# Mutating a minibinder against a DUF2513 domain-containing protein

The target is a DUF2513 domain-containing protein from Bacillota.

Target sequence: MKLNPDCIRDILLAVEENTGYRKELQISRALPLPEQLQKYDFETVAYHAKQCIMAGLLVKGHPFLRVEIPIADLTPAGHDFLANIRADTNWNRVKQKAKSVGSESLSILIQIASQVITSMLTQLHGF

Starting minibinder: SEEEEIEKLEAALKAVYEFFAAGYSEKRETRRFLRKIKRKYDISDEDAEGVRRSAWKYWRQQNQ

Modelled complex:
């Protein structure tokens, strides 16, 4: 399946809202999707959630059955990436830079998001 | 097949989740409904109990 960068950000937002002390998010065809993810079909959400887990952005939880994708939390890397892309202006800039280098892979989006924030820090430099 | 077993469990989980979401939680009604689900989807006793636990746990998390 082709990566949809907006689905990645929506998953991180949904996990942030729906996880906490003794609360996990279970992604399953049988269970309601979080509000942020209802615009996507299940196959799209499942694919992108697995990509986020594999990239180290999400803490894998424990499934209640063998049919769920269990998410316990954002990792520290997941929090950092979400912080970098939460604002639409930053996110649009990150996506534009990824397209210009011919890749919208998750690893490239993560690298570019960090670079966009670093670039803003140099612009705030008072020298 | 594994895909058919997954589909049966997903259908059963959805049905039992909707049962709890509709406000049914009495022990006798739940057991009676689970027997119906077990027969309808051809799942084991162990899987039916797993479905009940999963549906109940998820419903409580969404309503706390």
């Amino acid at each position: 399946m082709k990566l949809n960068p907006d689905c990645i950000r929506d998953i991180l937002l949904a996990v942030e809202e729906n996880t906490g002390y003794r609360k996990e998010l279970q992604i399953s065809r049988a269970l309601p999707l979080p509000e942020q993810l209802q615009k996507y079909d299940f196959e799209t959400v499942a694919y992108h959630a697995k990509q986020c887990i594999m990239a180290g952005l999400l803490v894998k939880g424990h499934p209640f059955l063998r049919v769920e994708i269990p998410i316990a939390d954002l990792t520290p890397a997941g929090h950092d990436f979400l912080a970098n892309i939460r604002a639409d202006t930053n996110w649009n800039r990150v996506k534009q830079k990824a397209k210009s280098v011919g890749s919208e892979s998750l690893s490239i989006l993560i690298q570019i998001a960090s670079q966009v924030i670093t670039s803003m820090l140099t612009q705030l430099h008072g020298f | 097949s594994e895909e058919e077993e997954i589909e049966k469990l997903e259908a059963a989980l959805k049905a039992v989740y909707e049962f709890f979401a509709a406000g049914y939680s009495e022990k006798r009604e739940t057991r009676r409904f689970l027997r119906k689900i077990k027969r309808k989807y051809d799942i084991s006793d162990e899987d039916a109990e797993g479905v009940r636990r999963s549906a109940w746990k998820y419903w409580r998390q969404q309503n706390q």

All structures and binding outcomes here are computational predictions, and none has been measured.

1. The model says I6->Q leaves the interface essentially intact. I6, on the binder's first helix, rests against V67 in a target loop, and glutamine does the same, although binder S54 slips off target L65. The methylenes of glutamine can probably cover the valine well enough that this spot does not need a fully hydrophobic side chain. With nothing gained, the starting design remains the parent.

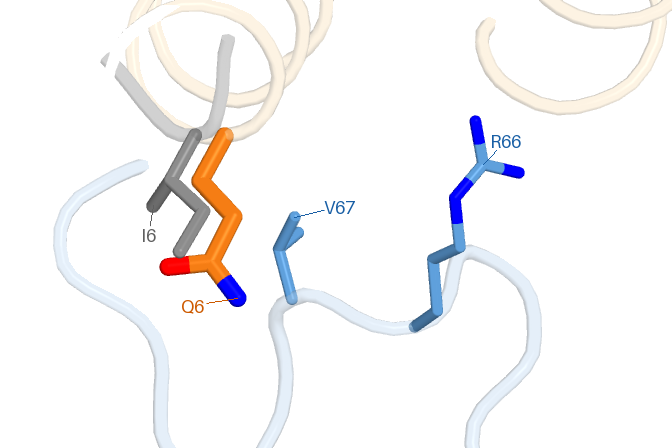
The I6->Q site beside target R66 and V67, with the old side chain in gray, the new one in orange and target residues in blue. Only one of the repeated predictions is pictured each time, with dashes for its possible hydrogen bonds; only those that persist from model to model count as bonds in the text.

2. On this prediction, L13->F would make binding much weaker. L13, further along helix 1, nestles among target A30, L31 and L65, bridging two loops with a hydrophobic contact. With phenylalanine there is no reliable placement of the binder, so there are no new contacts to read. I suspect the broad, rigid ring cannot fit the space that leucine fills. The parent keeps its leucine.

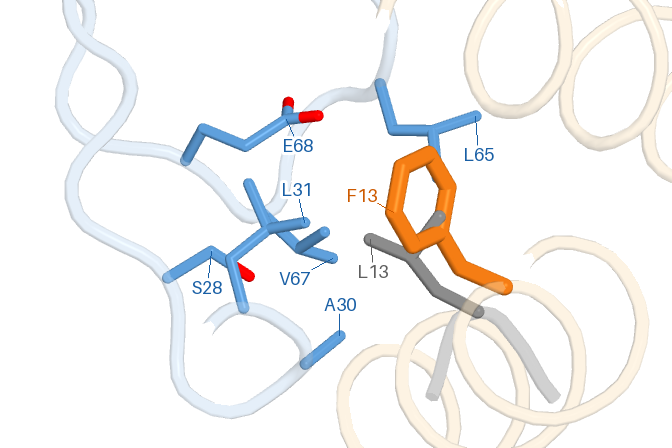
Binder L13->F, with target residues including A30, L31 and L65.

3. With L13->P, the binder is predicted to hold the target far less firmly. Again the model cannot settle on a bound arrangement. Proline lacks leucine's reach toward target A30, L31 and L65, and it also removes a backbone NH that the helix needs for hydrogen bonding. Either could account for the loss, and the mutant is dropped.

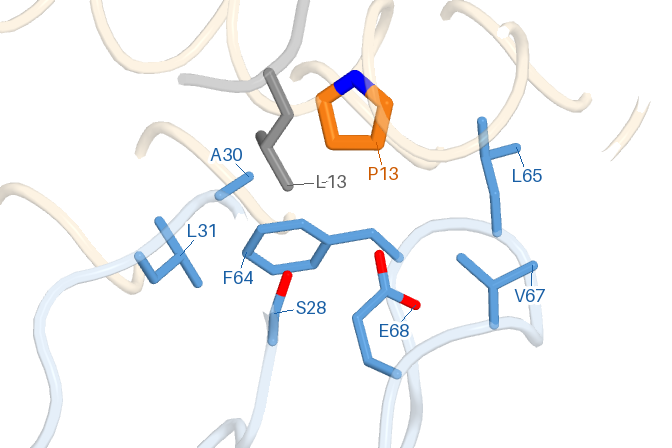
Binder L13->P, shown with target A30, L31, L65 and their neighbors.

4. R53->K is likely to benefit binding relative to the parent. On the binder's third helix, R53 has no consistent contact with the target, whereas lysine lies against the ring of target F64. Elsewhere, binder K57 forms a salt bridge with target E24, binder Y58 reaches target P32 and binder L13 reaches target E68, while binder S54 leaves target L65. The charge is unchanged, so the gain plausibly comes from laying an aliphatic chain on the ring, together with these adjustments. This mutant becomes the parent.

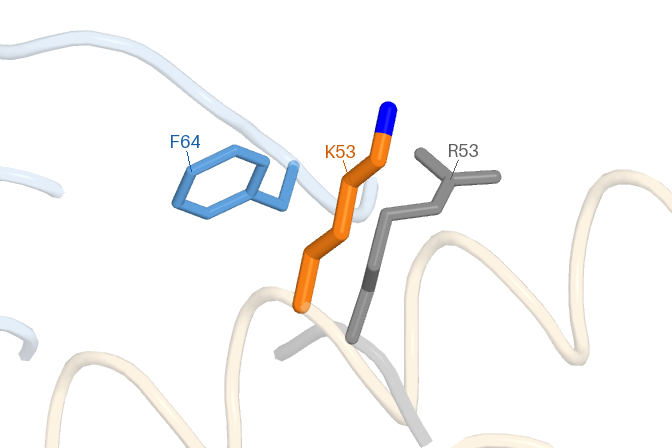
Binder R53->K next to target F64.

5. Basically, L9->I leaves predicted binding where it is. L9, on helix 1, touches target R66 and V67; isoleucine keeps V67 and exchanges R66 for L65. A hydrophobic side chain of the same size seems able to sit against this loop in a slightly different way at no real cost. The parent stays as it is.

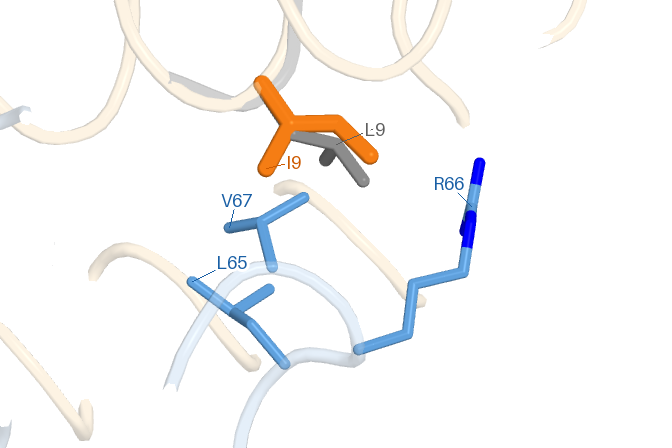
Binder L9->I against target L65, R66 and V67.

6. The model says L13->A severely weakens the interface. In the parent, the leucine contacts target A30, L31, L65 and E68, and with alanine no dependable complex emerges. Alanine is an excellent helix former, so a damaged helix is an unlikely explanation. More probably, a methyl group leaves the space between the target loops unfilled. L13 is retained.

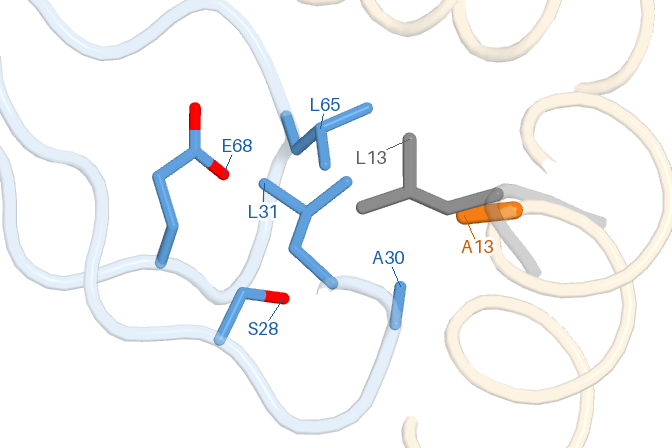
Binder L13->A, with target A30, L31, L65 and E68 among the residues drawn.

7. On this prediction, L13->M would make binding far weaker. Methionine still reaches target A30, L31 and L65 and gives up only E68, so the contacts alone hardly explain a loss this large. Taken with phenylalanine, proline and alanine, it suggests that the site needs leucine's particular branched shape, and that a flexible chain of similar bulk is a poor substitute. The parent is unchanged.

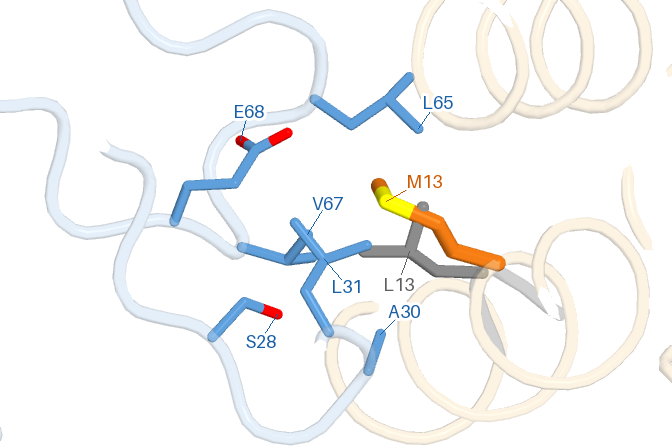
Binder L13->M among target residues including A30, L31, L65 and E68.

8. With L9->V, the modelled binder holds the target less firmly. Like isoleucine, valine touches target L65 and V67 in place of leucine's R66 and V67, but here binder L13 also loses target E68. Since isoleucine is tolerated with the same partners, branching near the backbone is unlikely to be the whole problem. Valine is one carbon smaller and probably fills the space less well. L9 stays.

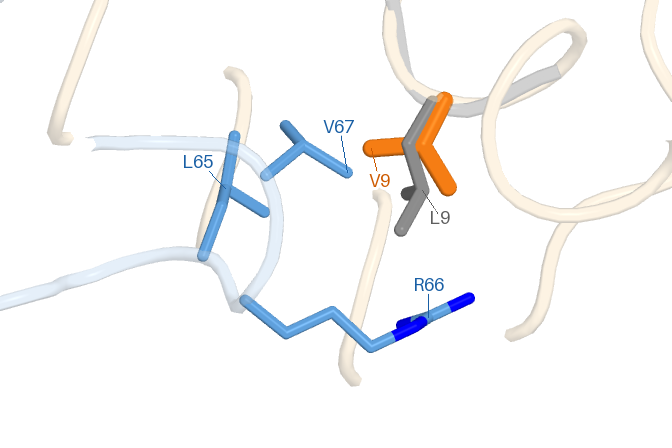
Binder L9->V beside the target loop residues L65, R66 and V67.

9. G50->H is likely to be detrimental to binding. G50, on helix 3, only grazes target F64 and L65. Histidine makes a real contact with L65, but binder L9 and D47 both lose target R66, which costs D47 its salt bridge, and binder L13 loses target E68. My reading is that the ring crowds the target loop and shifts it away from its other partners. Glycine is kept.

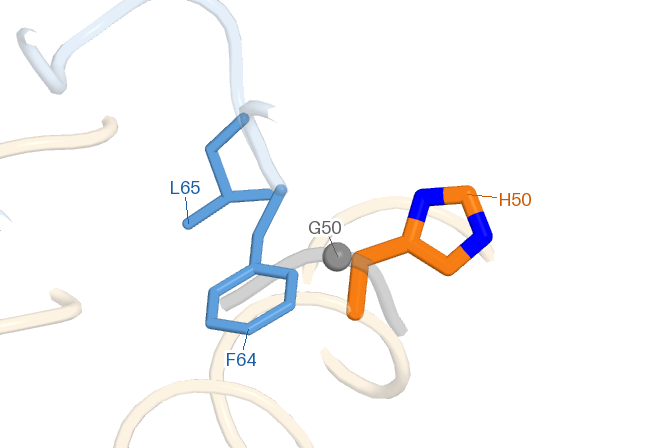
Binder G50->H facing target F64 and L65.

10. Basically, E10->A pushes predicted binding sharply downward. E10, on helix 1, forms a salt bridge with target R29 and lies against both R29 and V67. Alanine manages only a glancing contact with target A30, and binder L13 loses target E68. Glutamate appears to do two jobs, its carboxylate pairing with the arginine while its stem lines the interface, and alanine can do neither. The mutation is discarded.

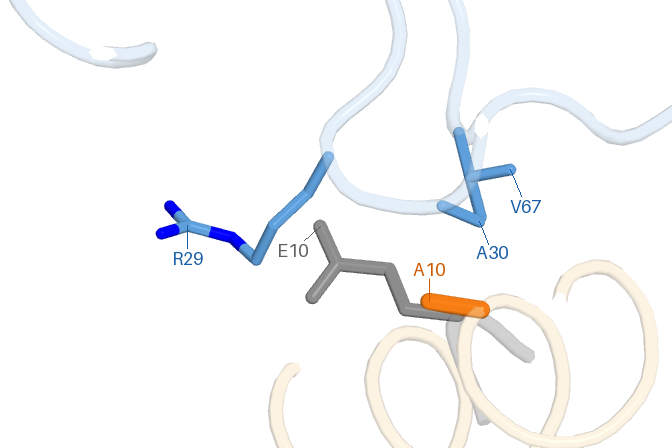
Binder E10->A with target R29, A30 and V67.

11. The model says K53->S weakens the interface. Serine has no lasting contact with the target, so the lysine's contact with target F64 is gone. So are the salt bridge from binder K57 to target E24, a hydrogen bond from binder S54 to target E68, and the contact between binder L13 and that same glutamate. Both arginine and serine fail to engage F64 and fare worse than lysine, which suggests that covering the ring is what counts. K53 stays.

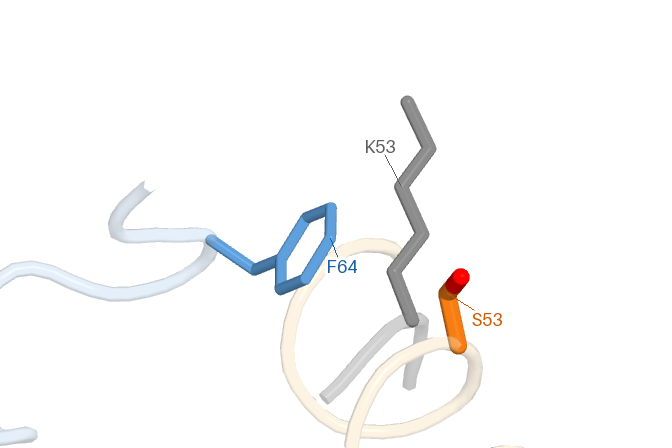
Binder K53->S near target F64.

12. On this prediction, Y17->E would make binding no different. Y17, on helix 1, covers target L31 and P32, and glutamate keeps only L31. Binder K14 loses target A30 and binder L13 loses target E68. Meanwhile helix 3 rearranges around Q26 on a target strand: binder S54 and Y58 hydrogen-bond to it through their backbones, and binder K57 leans on it as the Y58 side-chain contact lapses. Either the tyrosine ring contributes little or these changes offset its loss. The parent keeps Y17.

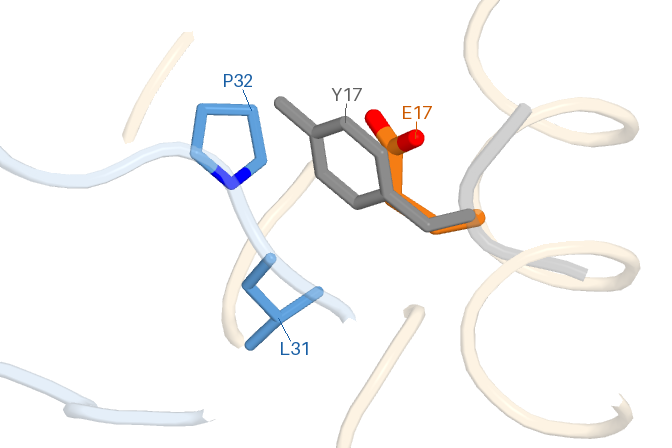
Binder Y17->E alongside target L31 and P32.

13. With Y58->E, the binder is expected to hold the target less firmly. Y58, on helix 3, spreads across target Q26, L31 and P32 and donates a hydrogen bond to the P32 backbone. Glutamate retains only L31. It has no ring to cover this largely nonpolar surface, and its carboxylate cannot donate to a backbone carbonyl, which probably explains why the substitution that is tolerated at binder position 17 is costly here. Y58 is retained.

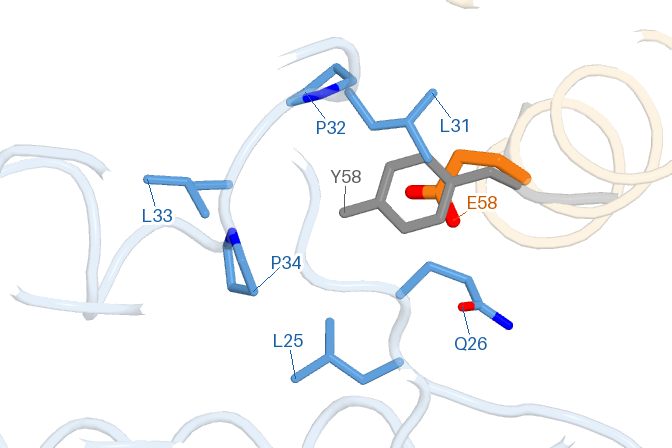
Binder Y58->E, with target residues including Q26, L31 and P32.

14. E10->S is likely to be very detrimental to binding. Serine merely brushes target R29, A30 and V67, and the salt bridge to R29 disappears. A small polar group evidently does not rescue what alanine loses. Both results point to a need for glutamate's reach and negative charge, although they do not separate the two. The parent keeps E10.

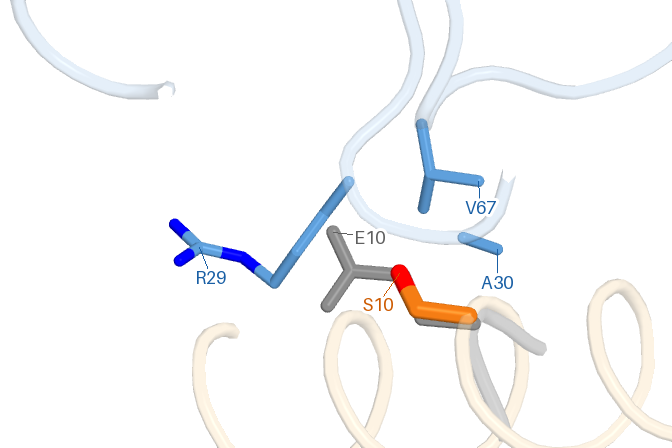
Binder E10->S near target R29, A30 and V67.

15. Basically, Q61->N pushes predicted binding upward. Near the end of helix 3, both amides touch target K23 and hydrogen-bond to the backbone of target E24. The differences lie elsewhere: the backbones of binder S54 and Y58 gain hydrogen bonds to target Q26, binder K57 settles against Q26, and binder L13 loses target E68. The shorter side chain may draw the helix closer to the target strand. Similar Q26 contacts bring no net gain with Y17->E, however, so that explanation is tentative. This mutant, carrying R53->K/Q61->N, is the new parent.

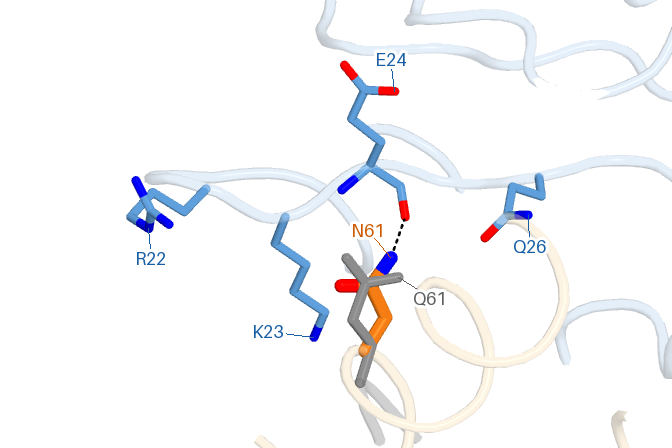
Binder Q61->N with target R22, K23, E24 and Q26.

16. The model says K14->D greatly weakens the interface. On helix 1, lysine and aspartate alike only skim target A30, so the contacts do not explain the result. Aspartate is a poor helix former, and here it puts a negative charge one turn from binder E10, which might disturb that important residue, but this is conjecture. K14 stays.

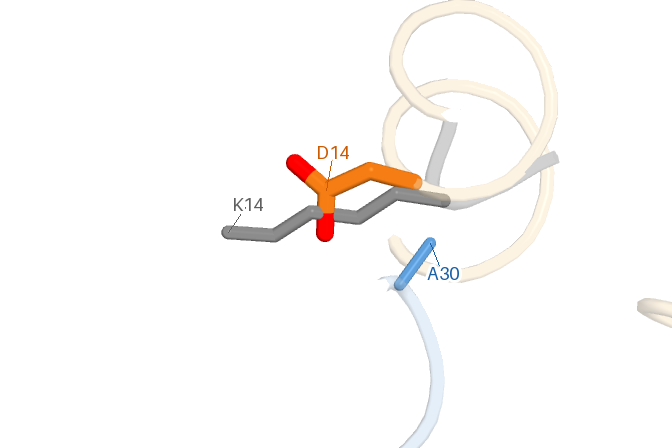
Binder K14->D beside target A30.

17. On this prediction, K53->L would leave binding about the same. Leucine rests on target F64 just as lysine does. Target R66 changes partners, losing binder L9 and its salt bridge with binder D47 while gaining a salt bridge with binder E2. That an uncharged residue serves equally well supports the idea that position 53 mainly supplies nonpolar contact with the ring. The parent keeps K53.

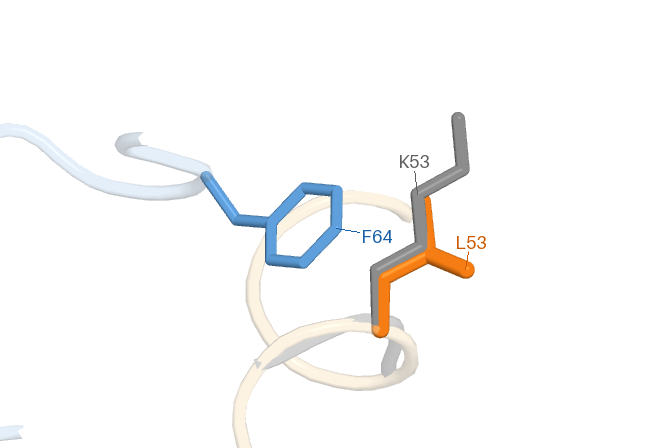
Binder K53->L against target F64.

18. With K57->R, the binder is predicted to hold the target more firmly. K57, on helix 3, lies against target E24, Q26 and F64 and forms a salt bridge with E24. Arginine keeps that bridge and the contacts with Q26 and F64, then adds a salt bridge to target E68 and hydrogen bonds to target Q26 and the backbone of target H62. Its broad guanidinium group can donate in several directions at once, which seems well suited to this cluster of acceptors. The mutation is carried forward.

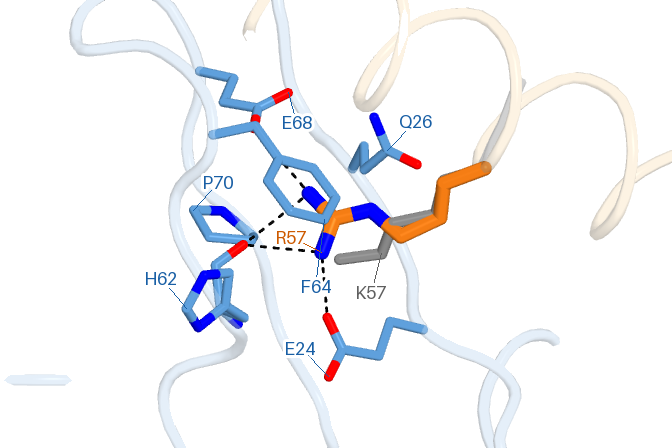
Binder K57->R, with target residues including E24, Q26, H62, F64 and E68.

The best design overall carries R53->K/K57->R/Q61->N, all on helix 3. Its interface is modelled with confidence, and its predicted binding is far better than that of the starting design.

Final minibinder: SEEEEIEKLEAALKAVYEFFAAGYSEKRETRRFLRKIKRKYDISDEDAEGVRKSAWRYWRNQNQ

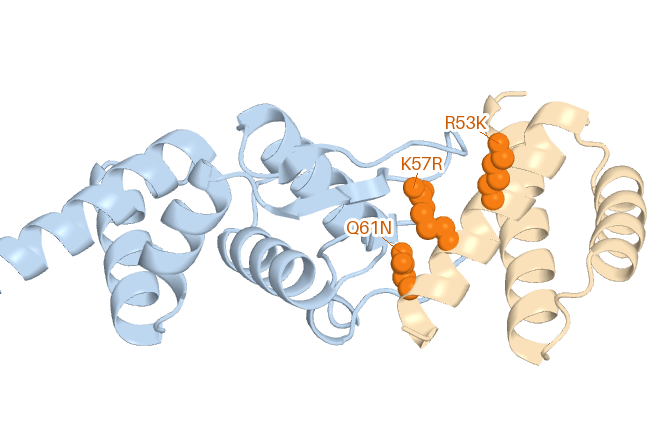
The whole final complex, with the target in pale blue, the binder in pale orange and the side chains from R53->K/K57->R/Q61->N as orange spheres.

For this target, the predictions favor a firm anchor on the binder's first helix: leucine at 13, set among target A30, L31 and L65, and glutamate at 10, paired with target R29. Every replacement tried at either position is predicted to be very costly. Binder position 9 prefers a hydrophobic side chain the size of leucine or isoleucine against the target's V67 loop, while positions 6 and 17 tolerate the polar replacements tried.

On the binder's third helix, the predictions favor lysine or leucine at 53 to cover target F64, and arginine at 57 to link target E24, Q26, H62 and E68. They also favor tyrosine at 58 over target L31 and P32, and the shorter amide, asparagine, at 61 by the target's E24 backbone. They argue against shrinking binder positions 9, 10, 13 or 53, and against a larger or differently shaped residue at 13. Glutamate at 58 is also disfavored, as are histidine at 50 and aspartate at 14, even though the original residues at those last two positions scarcely meet the target.